Q: The target is bacterial small ribosomal subunit protein bS6: MKDFYYETMYILRADLTEEQVEQAIAKYQTLLTEAGAEVQDTQHRGKRRLAYLINKQREGIYVQINYTGDGSQIAPLERALRLSEEVLRFLTVKQEVRPPAPVAVEA

The starting antibody Fv, numbered sequentially along each chain, is: VH: EVQLVQSGAEVKKPGSSVKVSCKASGGSFSRDAISWVRQAPGQGLEWMGVIVAGNGETNYAQKFQGRVTITADESTSTAYMELSSLRSEDTAVYYCARSDVATLNLYFDYWGQGTLVTVSS VL: NFMLTQPHSVSESPGKTVTISCTRSSGKIENYFVQWYQQRPGSAPTTVIYETDERPSGVPDRFSGSIDSSSNSASLTISGLKTEDEADYYCQSVESIFLVAVFGGGTKLTVL

This is the structural model for those sequences.
């Protein structure tokens, strides 16, 4: 089976603690690997203003996850994201080419 | 550094269809949300709809639902807008405009040059 | 959906300050991002304000965006007005669902 490159962006509630954010990130990484995907990278993109209120939240924590798989991993990932109370929004795109390596941020 | 280059002007008869192309370069097309925005002579901007190139998700303004089809071809980094059952009031400049899906916001940071579509008998 | 209402035209002298309003018909405007675009005759629009009050690189700081919750409106303010600022200006905003955009009717700015 041919593998494709995927990118899923999801937004977590801004009122989560650091521990809760790390638990959410680990949950979705594990879900993907248990479904047979290979997780390439996960980026905590930080707290950002939302373009509109979601569940009375003005801000959200943006997380980007890049992974490879045959496409069968998308439905279970998105179902878990849709059902989760900590997730405000998500979007998945398929990429035809390997995504660029993440840029390290040296604050 | 993203560039959007559109197909050339078209003259159409009422009742026909037009298909305008929008080729993207300088970025990652799969992360592009490509909107189509038209402007009739002397009038304002009118949003028609959008496609997310990387997953094919679309949404259309109610006014154009049933007449507009927006598609994307990742292999050529090109989006298309097809408007059917043309009327004289569809005479306008048609723009494509890009949003970065990673922001999960429709703000148009890059625009194509526009394509004039003239509908006349 | 909602509507964005702008004045049809505004005018002001060089060096002065002009404000263009954008009133949202439903939903509290402070809960939505507002973008502002400039369009000169024969050209595609360009962004002057995004995310309500942010300027893209290359846009002078004399352009600013703001919200007035009491009138449910956003404003584009151009200080130190120059003759090159003469253009049409459009506000644009979004809905609470992804993949919906709405433009205001546009405002013709004349620099006398």
């Amino acid at each position: 089976m041919k593998d494709f490159y995927y990118e899923t962006m999801y937004i977590l509630r801004a009122d989560l603690t650091e521990e809760q954010v790390e638990q959410a990130i680990a949950k979705y990484q594990t879900l993907l690997t248990e479904a047979g995907a290979e997780v390439q990278d996960t980026q905590h993109r930080g707290k950002r203003r939302l373009a509109y209120l979601i569940n009375k939240q003005r801000e959200g924590i943006y997380v980007q996850i890049n992974y490879t798989g045959d496409g069968s991993q998308i439905a279970p990932l998105e179902r878990a994201l849709r059902l989760s109370e900590e997730v405000l929004r998500f979007l998945t795109v398929k990429q035809e080419v390997r995504p660029p390596a993440p840029v390290a941020v040296e604050a | 550094e993203v560039q959007l280059v559109q197909s050339g002007a078209e003259v159409k008869k009422p009742g026909s269809s037009v298909k305008v192309s929008c080729k993207a370069s300088g970025g990652s097309f799969s992360r592009d949300a490509i909107s189509w925005v038209r402007q009739a002579p002397g009038q304002g901007l009118e949003w028609m709809g959008v496609i997310v190139a990387g997953n094919g998700e679309t949404n259309y303004a109610q006014k154009f639902q049933g007449r507009v089809t927006i598609t994307a071809d990742e292999s050529t980094s090109t989006a298309y807008m097809e408007l059917s059952s043309l009327r004289s009031e569809d005479t306008a400049v048609y723009y494509c405009a890009r949003s970065d899906v990673a922001t999960l916001n429709l703000y148009f940071d890059y625009w194509g040059q526009g394509t004039l579509v003239t509908v006349s008998s | 959906n909602f509507m964005l209402t702008q004045p049809h035209s505004v005018s002001e002298s060089p060096g002065k300050t002009v404000t263009i309003s954008c009133t949202r018909s439903s939903g509290k405007i402070e809960n939505y991002f507002v973008q502002w675009y400039q369009q000169r005759p024969g050209s595609a629009p360009t962004t002057v304000i995004y995310e309500t009050d942010e300027r893209p690189s290359g846009v002078p700081d004399r352009f600013s965006g703001s919200i007035d919750s009491s009138s449910n409106s956003a404003s584009l303010t151009i200080s130190g007005l120059k003759t090159e600022d003469e253009a049409d200006y459009y506000c644009q905003s979004v809905e609470s669902i992804f993949l919906v955009a709405v433009f205001g009717g546009g405002t013709k700015l004349t620099v006398l």

A: Every structure and every effect on binding here is a computed prediction, not a measurement.

Q: The first step is L:p.Phe33Leu, with L: and H: marking the binder's light and heavy chains. What happens?

A: In CDR-L1, L:Phe33 rests against target Arg49, Leu50 and Ala51, sharing a backbone hydrogen bond with Ala51. Predicted affinity is about unchanged, so the start remains the incumbent, the best design so far. Leucine keeps those contacts, suggesting that the ring is dispensable.

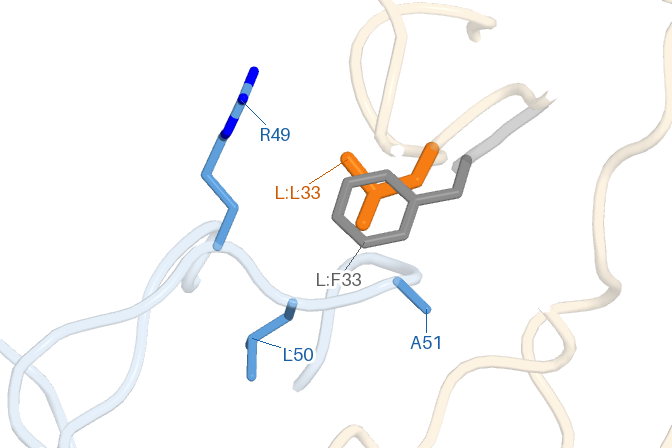
L:p.Phe33Leu is shown with the old side chain gray, the new one orange, and target Arg49, Leu50 and Ala51 blue. Only one of the repeated predictions is pictured each time, with dashes for its possible hydrogen bonds; the text follows the consensus of the predictions, so the two can differ.

Q: What about H:p.Gly54Glu, in CDR-H2?

A: The glycine's backbone hydrogen-bonds to that of Lys94, in a target strand. Predicted affinity decreases sharply. The variant cannot be placed reliably, so its contacts are unknown, but such a close backbone approach may leave no room for a side chain.

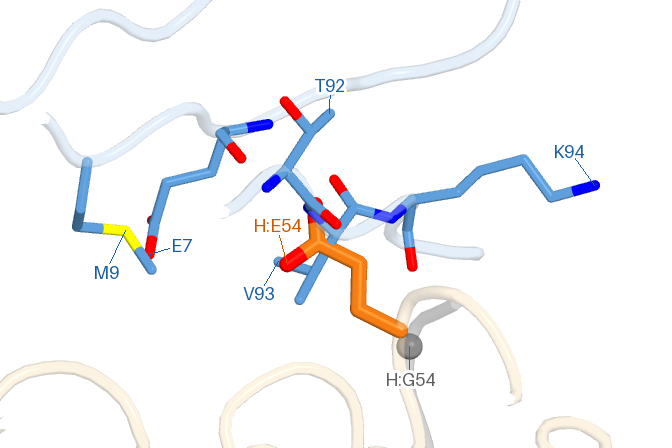
H:p.Gly54Glu is laid onto the earlier design's pose, near target Glu7, Met9 and Thr92 to Lys94.

Q: And H:p.Gly54Tyr?

A: This replaces the same glycine paired with target Lys94, and again predicted affinity decreases greatly. No dependable pose emerges. Tyrosine is neutral, so charge is unlikely to be the shared problem.

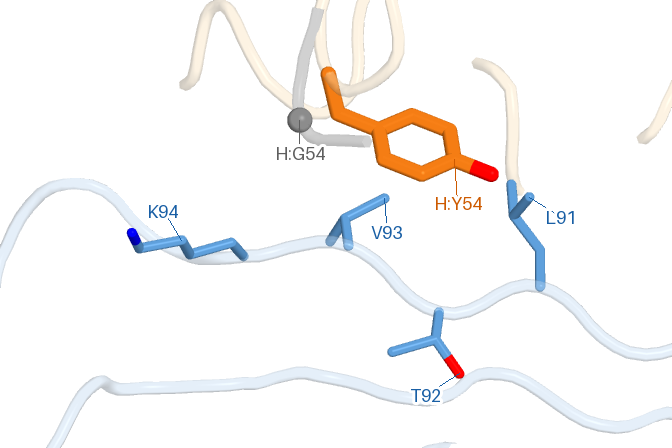
H:p.Gly54Tyr appears beside target Leu91 to Lys94.

Q: How do H:p.Ser30Glu and L:p.Asn31Trp fare together?

A: H:Ser30, in CDR-H1, touches target Gln95. L:Asn31 packs against target Leu53, pairs with its backbone and hydrogen-bonds to Arg58. There is a large decrease in predicted affinity, and the binding geometry is uncertain. Tryptophan might disrupt the asparagine's polar contacts, but neither substitution is isolated.

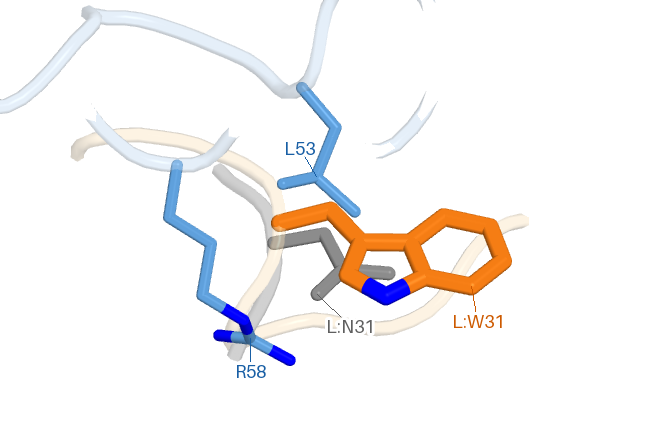
L:p.Asn31Trp is drawn with target Leu53 and Arg58.

Q: What does H:p.Gly54Phe do?

A: It puts a hydrophobic ring on the residue bonded to target Lys94. Predicted affinity decreases steeply, with no trustworthy pose. A ring seems unwelcome with or without a hydroxyl.

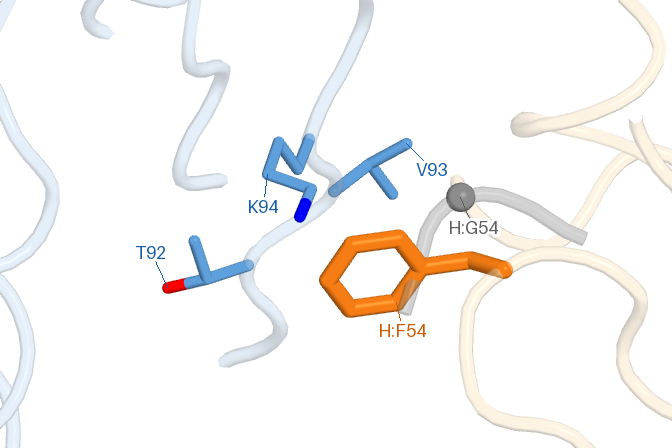
H:p.Gly54Phe is shown near target Thr92, Val93 and Lys94.

Q: And H:p.Gly54Gln?

A: The glycine facing target Lys94 becomes a flexible, neutral amide. Predicted affinity decreases by a wide margin, and the placement is unreliable. Across these chemistries, the likely need is glycine's small size or its unusual backbone freedom.

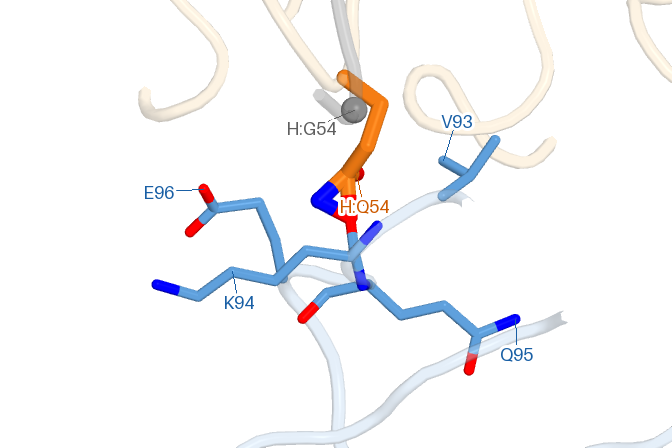
H:p.Gly54Gln appears with target Val93 to Glu96.

Q: What follows from H:p.Arg31His, in CDR-H1?

A: The arginine forms a salt bridge with target Glu7 but lies near the like-charged Arg45. Predicted affinity holds steady, and the incumbent stays. Histidine touches and hydrogen-bonds to Glu7, so reduced repulsion may offset the lost bridge.

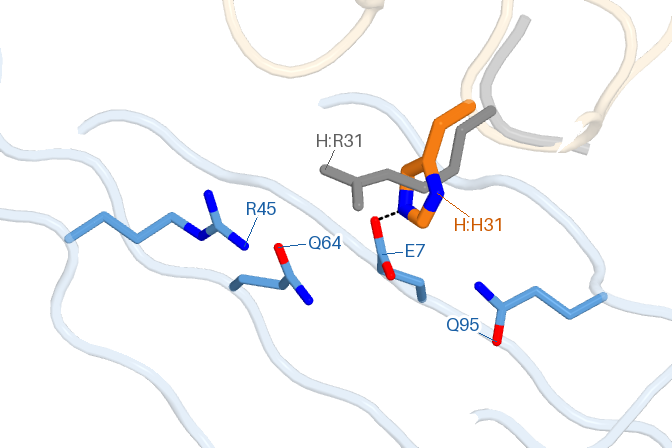
H:p.Arg31His is shown among target Glu7, Arg45, Gln64 and Gln95.

Q: What about H:p.Asn55Leu with L:p.Tyr32Met?

A: H:Asn55 hydrogen-bonds to the backbone of target Thr92, while L:Tyr32 leans on target Tyr52. Predicted affinity decreases heavily, leaving no credible pose. Leucine's side chain cannot make that bond, a plausible cause, though either substitution could contribute.

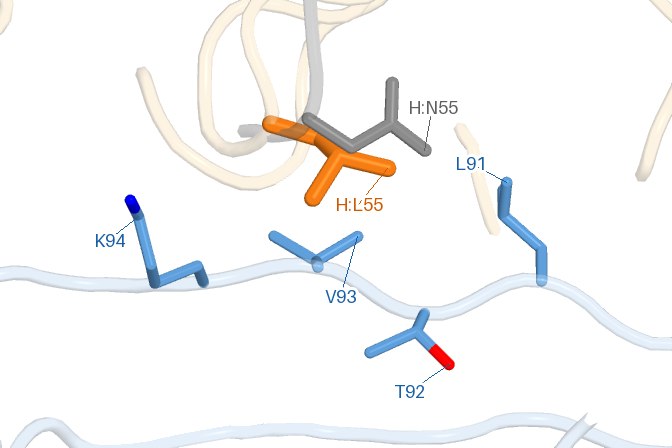
H:p.Asn55Leu is drawn beside target Leu91 to Lys94.

Q: And H:p.Gly54Asp with L:p.Phe33Leu?

A: The glycine pairs with target Lys94, and the phenylalanine covers target Arg49 to Ala51. Predicted affinity decreases greatly, and no contacts can be trusted. Since the leucine alone is neutral, the aspartate is probably responsible.

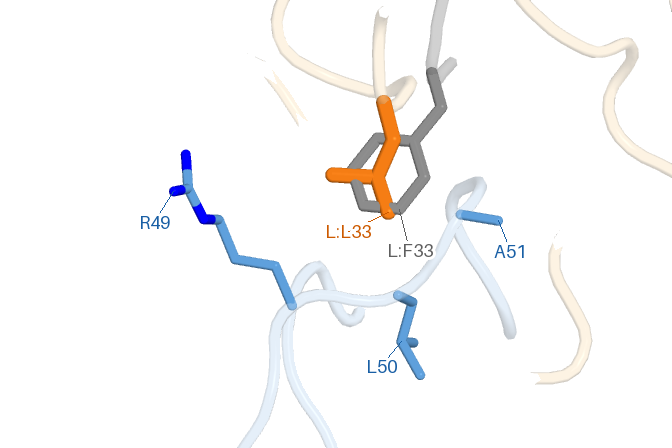
L:p.Phe33Leu appears with target Arg49, Leu50 and Ala51.

Q: What happens with H:p.Leu104Tyr, in CDR-H3?

A: The leucine sits on Ile11 and Leu91 in the target's strands. Predicted affinity increases, making this the incumbent. Tyrosine keeps both contacts, reaches target Arg89 and Phe90, and hydrogen-bonds to the backbones of Met9 and Leu91. H:Val101 and H:Ala102 also settle against Met9. The larger ring probably fills this mostly hydrophobic surface better.

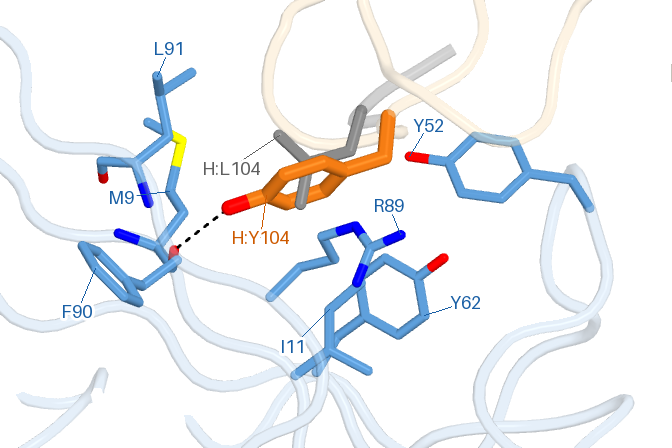
H:p.Leu104Tyr is shown with target Met9, Ile11 and Arg89 to Leu91.

Q: How does L:p.Phe33Leu fare with L:p.Ile97Asp?

A: L:Phe33 lies against target Arg49 to Ala51, and L:Ile97, in CDR-L3, only grazes target Tyr52. The pair increases predicted affinity, and both join the incumbent. Their own contacts hardly change, so they do not explain the gain. Elsewhere, L:Glu51 switches its salt bridge from target Arg49 to Arg48, and L:Phe98 meets Tyr52. The leucine's earlier neutrality hints at the aspartate or the combination.

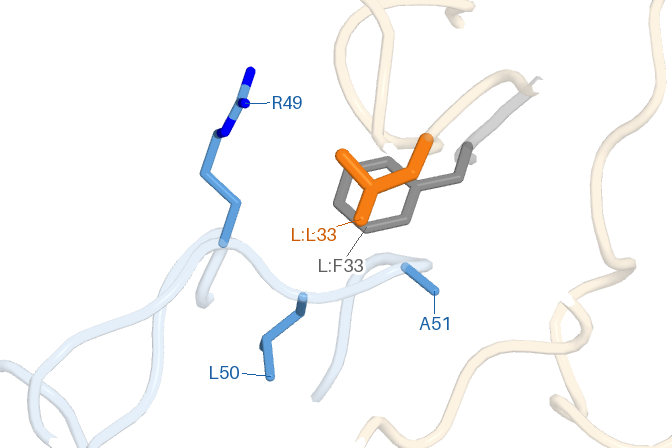
L:p.Phe33Leu is drawn against target Arg49 to Ala51.

Q: What about H:p.Tyr104Phe?

A: The tyrosine now contacts target Met9, Ile11, Tyr62 and Arg89 to Leu91, with its two hydrogen bonds to the backbone. Predicted affinity increases, and phenylalanine is carried forward. It loses those bonds but keeps the packing, while L:Asp97 gains a hydrogen bond to target Tyr52 and a salt bridge with Arg89. The hydroxyl's bonds may not repay the cost of removing it from water.

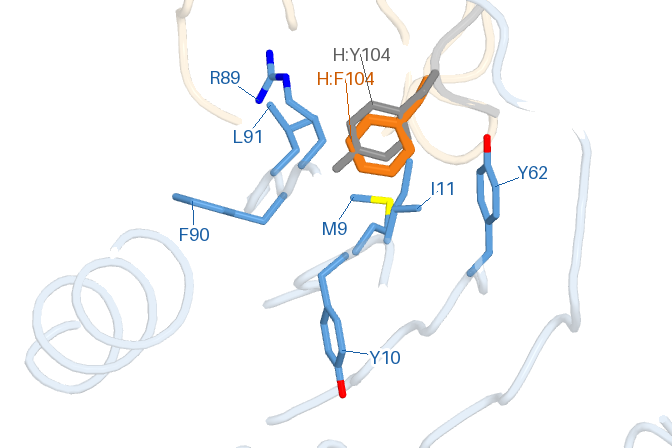
H:p.Tyr104Phe appears among target Met9, Ile11, Tyr62 and Arg89 to Leu91.

Q: And L:p.Val94Arg, in CDR-L3?

A: The valine nestles against target Ala51 and Tyr52. This step decreases predicted affinity. Arginine touches both, but L:Asp97 loses its bond to Tyr52, and L:Phe98 leaves target Tyr52 and Arg89. The long, charged side chain may displace its neighbours.

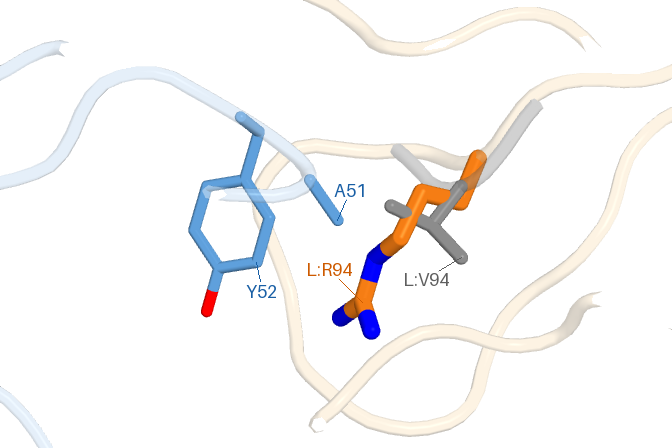
L:p.Val94Arg is shown beside target Ala51 and Tyr52.

Q: What does H:p.Phe104Trp do?

A: The phenylalanine spans target Met9, Ile11, Tyr62 and Arg89 to Leu91. With tryptophan, predicted affinity decreases. It reaches the same residues, but H:Ala102 loses Met9, and L:Asp97 loses both polar contacts. The double ring is probably too bulky for the surrounding fit.

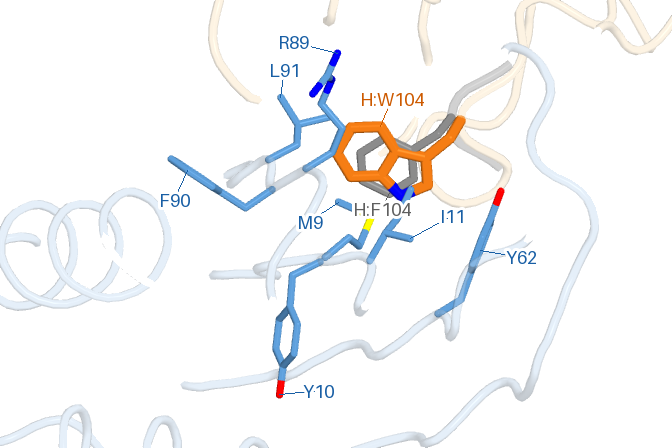
H:p.Phe104Trp is drawn with target Met9, Ile11, Tyr62 and Arg89 to Leu91.

Q: How about L:p.Glu51Asp, in CDR-L2?

A: The glutamate has a salt bridge with target Arg48 and a backbone hydrogen bond to Arg49. Predicted affinity stays about level, so the incumbent stands. The shorter aspartate keeps only the hydrogen bond, suggesting that the bridge adds little.

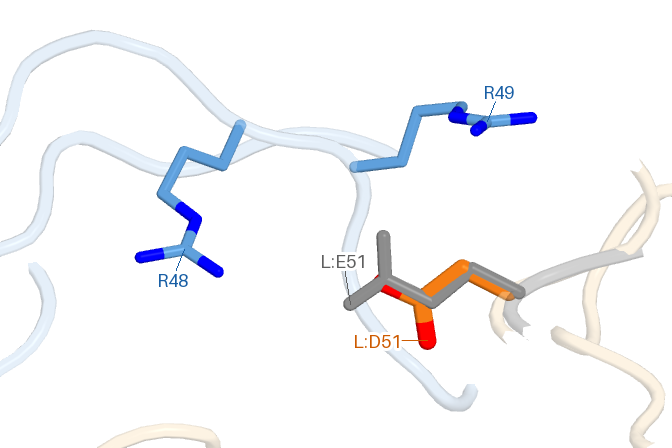
L:p.Glu51Asp appears near target Arg48 and Arg49.

Q: What comes of L:p.Tyr32Met with L:p.Leu33Phe?

A: L:Tyr32 touches target Tyr52, and L:Leu33 lines target Arg49 to Ala51. Predicted affinity decreases. Both replacements keep those contacts, but L:Asp97 and L:Phe98 lose hold of target Arg89. The cost may be indirect and cannot be assigned to either substitution.

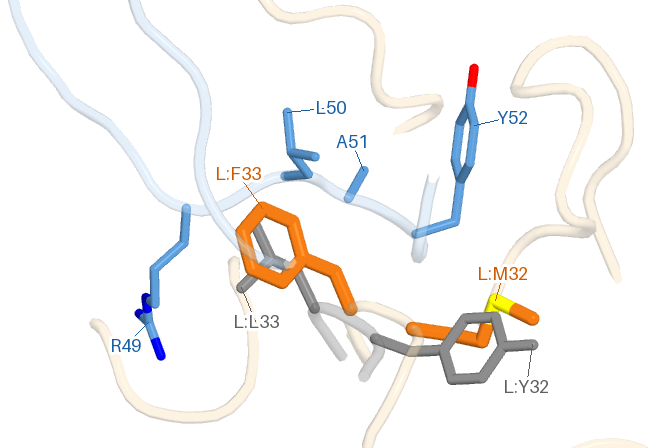
L:p.Tyr32Met and L:p.Leu33Phe are shown along target Arg49 to Tyr52.

Q: And L:p.Asp53Tyr?

A: This CDR-L2 aspartate forms a salt bridge with target Arg49. Predicted affinity is essentially unchanged, and the incumbent is kept. Tyrosine merely brushes Arg49, and L:Glu51 loses its hydrogen bond there, so these contacts appear secondary.

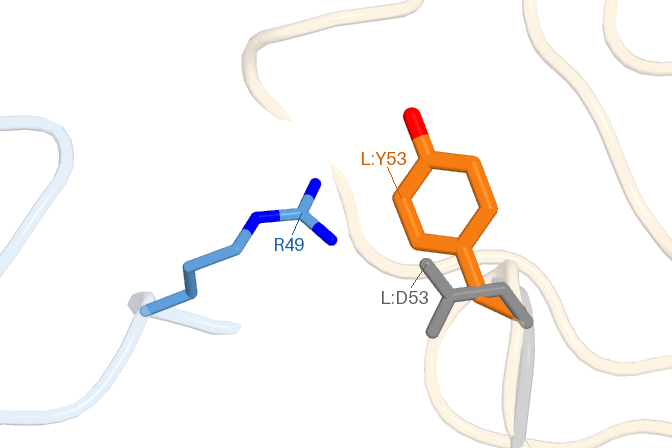
L:p.Asp53Tyr is drawn beside target Arg49.

Q: What about H:p.Asn105Gln with L:p.Leu33Ile?

A: Both original residues contact target Ala51, and the leucine also reaches Arg49 and Leu50. The result is a decrease in predicted affinity. Glutamine scarcely meets Ala51, while isoleucine retains only its Ala51 contacts. L:Glu51 and L:Asp97 lose their salt bridges too. Shape seems to matter around this target loop, though the two effects cannot be separated.

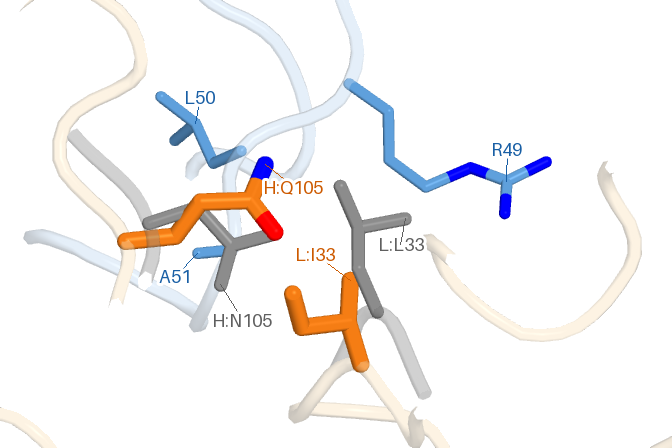
L:p.Leu33Ile and H:p.Asn105Gln appear with target Arg49, Leu50 and Ala51.

Q: Which design ranks highest overall?

A: The incumbent carrying H:p.Leu104Phe, L:p.Phe33Leu and L:p.Ile97Asp, with a large increase in predicted affinity over the start: VH: EVQLVQSGAEVKKPGSSVKVSCKASGGSFSRDAISWVRQAPGQGLEWMGVIVAGNGETNYAQKFQGRVTITADESTSTAYMELSSLRSEDTAVYYCARSDVATFNLYFDYWGQGTLVTVSS VL: NFMLTQPHSVSESPGKTVTISCTRSSGKIENYLVQWYQQRPGSAPTTVIYETDERPSGVPDRFSGSIDSSSNSASLTISGLKTEDEADYYCQSVESDFLVAVFGGGTKLTVL

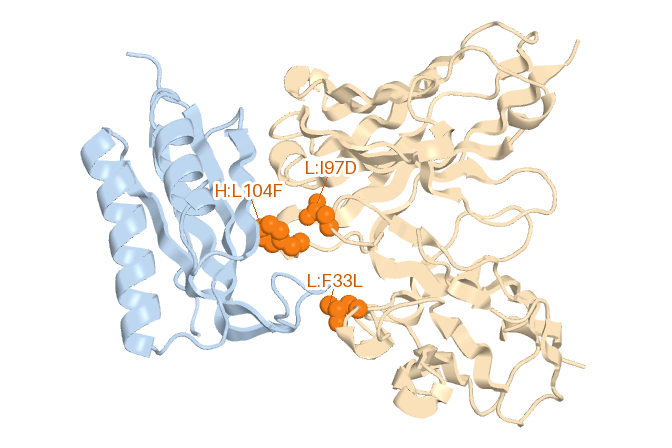
The whole complex shows the target in pale blue, the binder in pale orange, and side chains differing from the start as orange spheres.

Q: What does this target want from a binder?

A: The predictions favor H:Phe104 on the target's strand surface around Met9, Ile11 and Leu91, ahead of leucine, tyrosine or tryptophan. They favor H:Gly54 against the backbone of target Lys94. Around target Ala51 and Tyr52, they favor compact L:Val94 and accept L:Leu33, with L:Asp97 linking Tyr52 and Arg89. Keeping the hydrogen-bonding H:Asn55 and L:Asn31 and the aromatic L:Tyr32 also looks prudent, although that evidence comes from paired substitutions.

The salt bridges at H:Arg31, L:Glu51 and L:Asp53 each appear expendable. The predictions argue against adding a side chain at H:Gly54, placing arginine at L:Val94, or enlarging the ring of H:Phe104.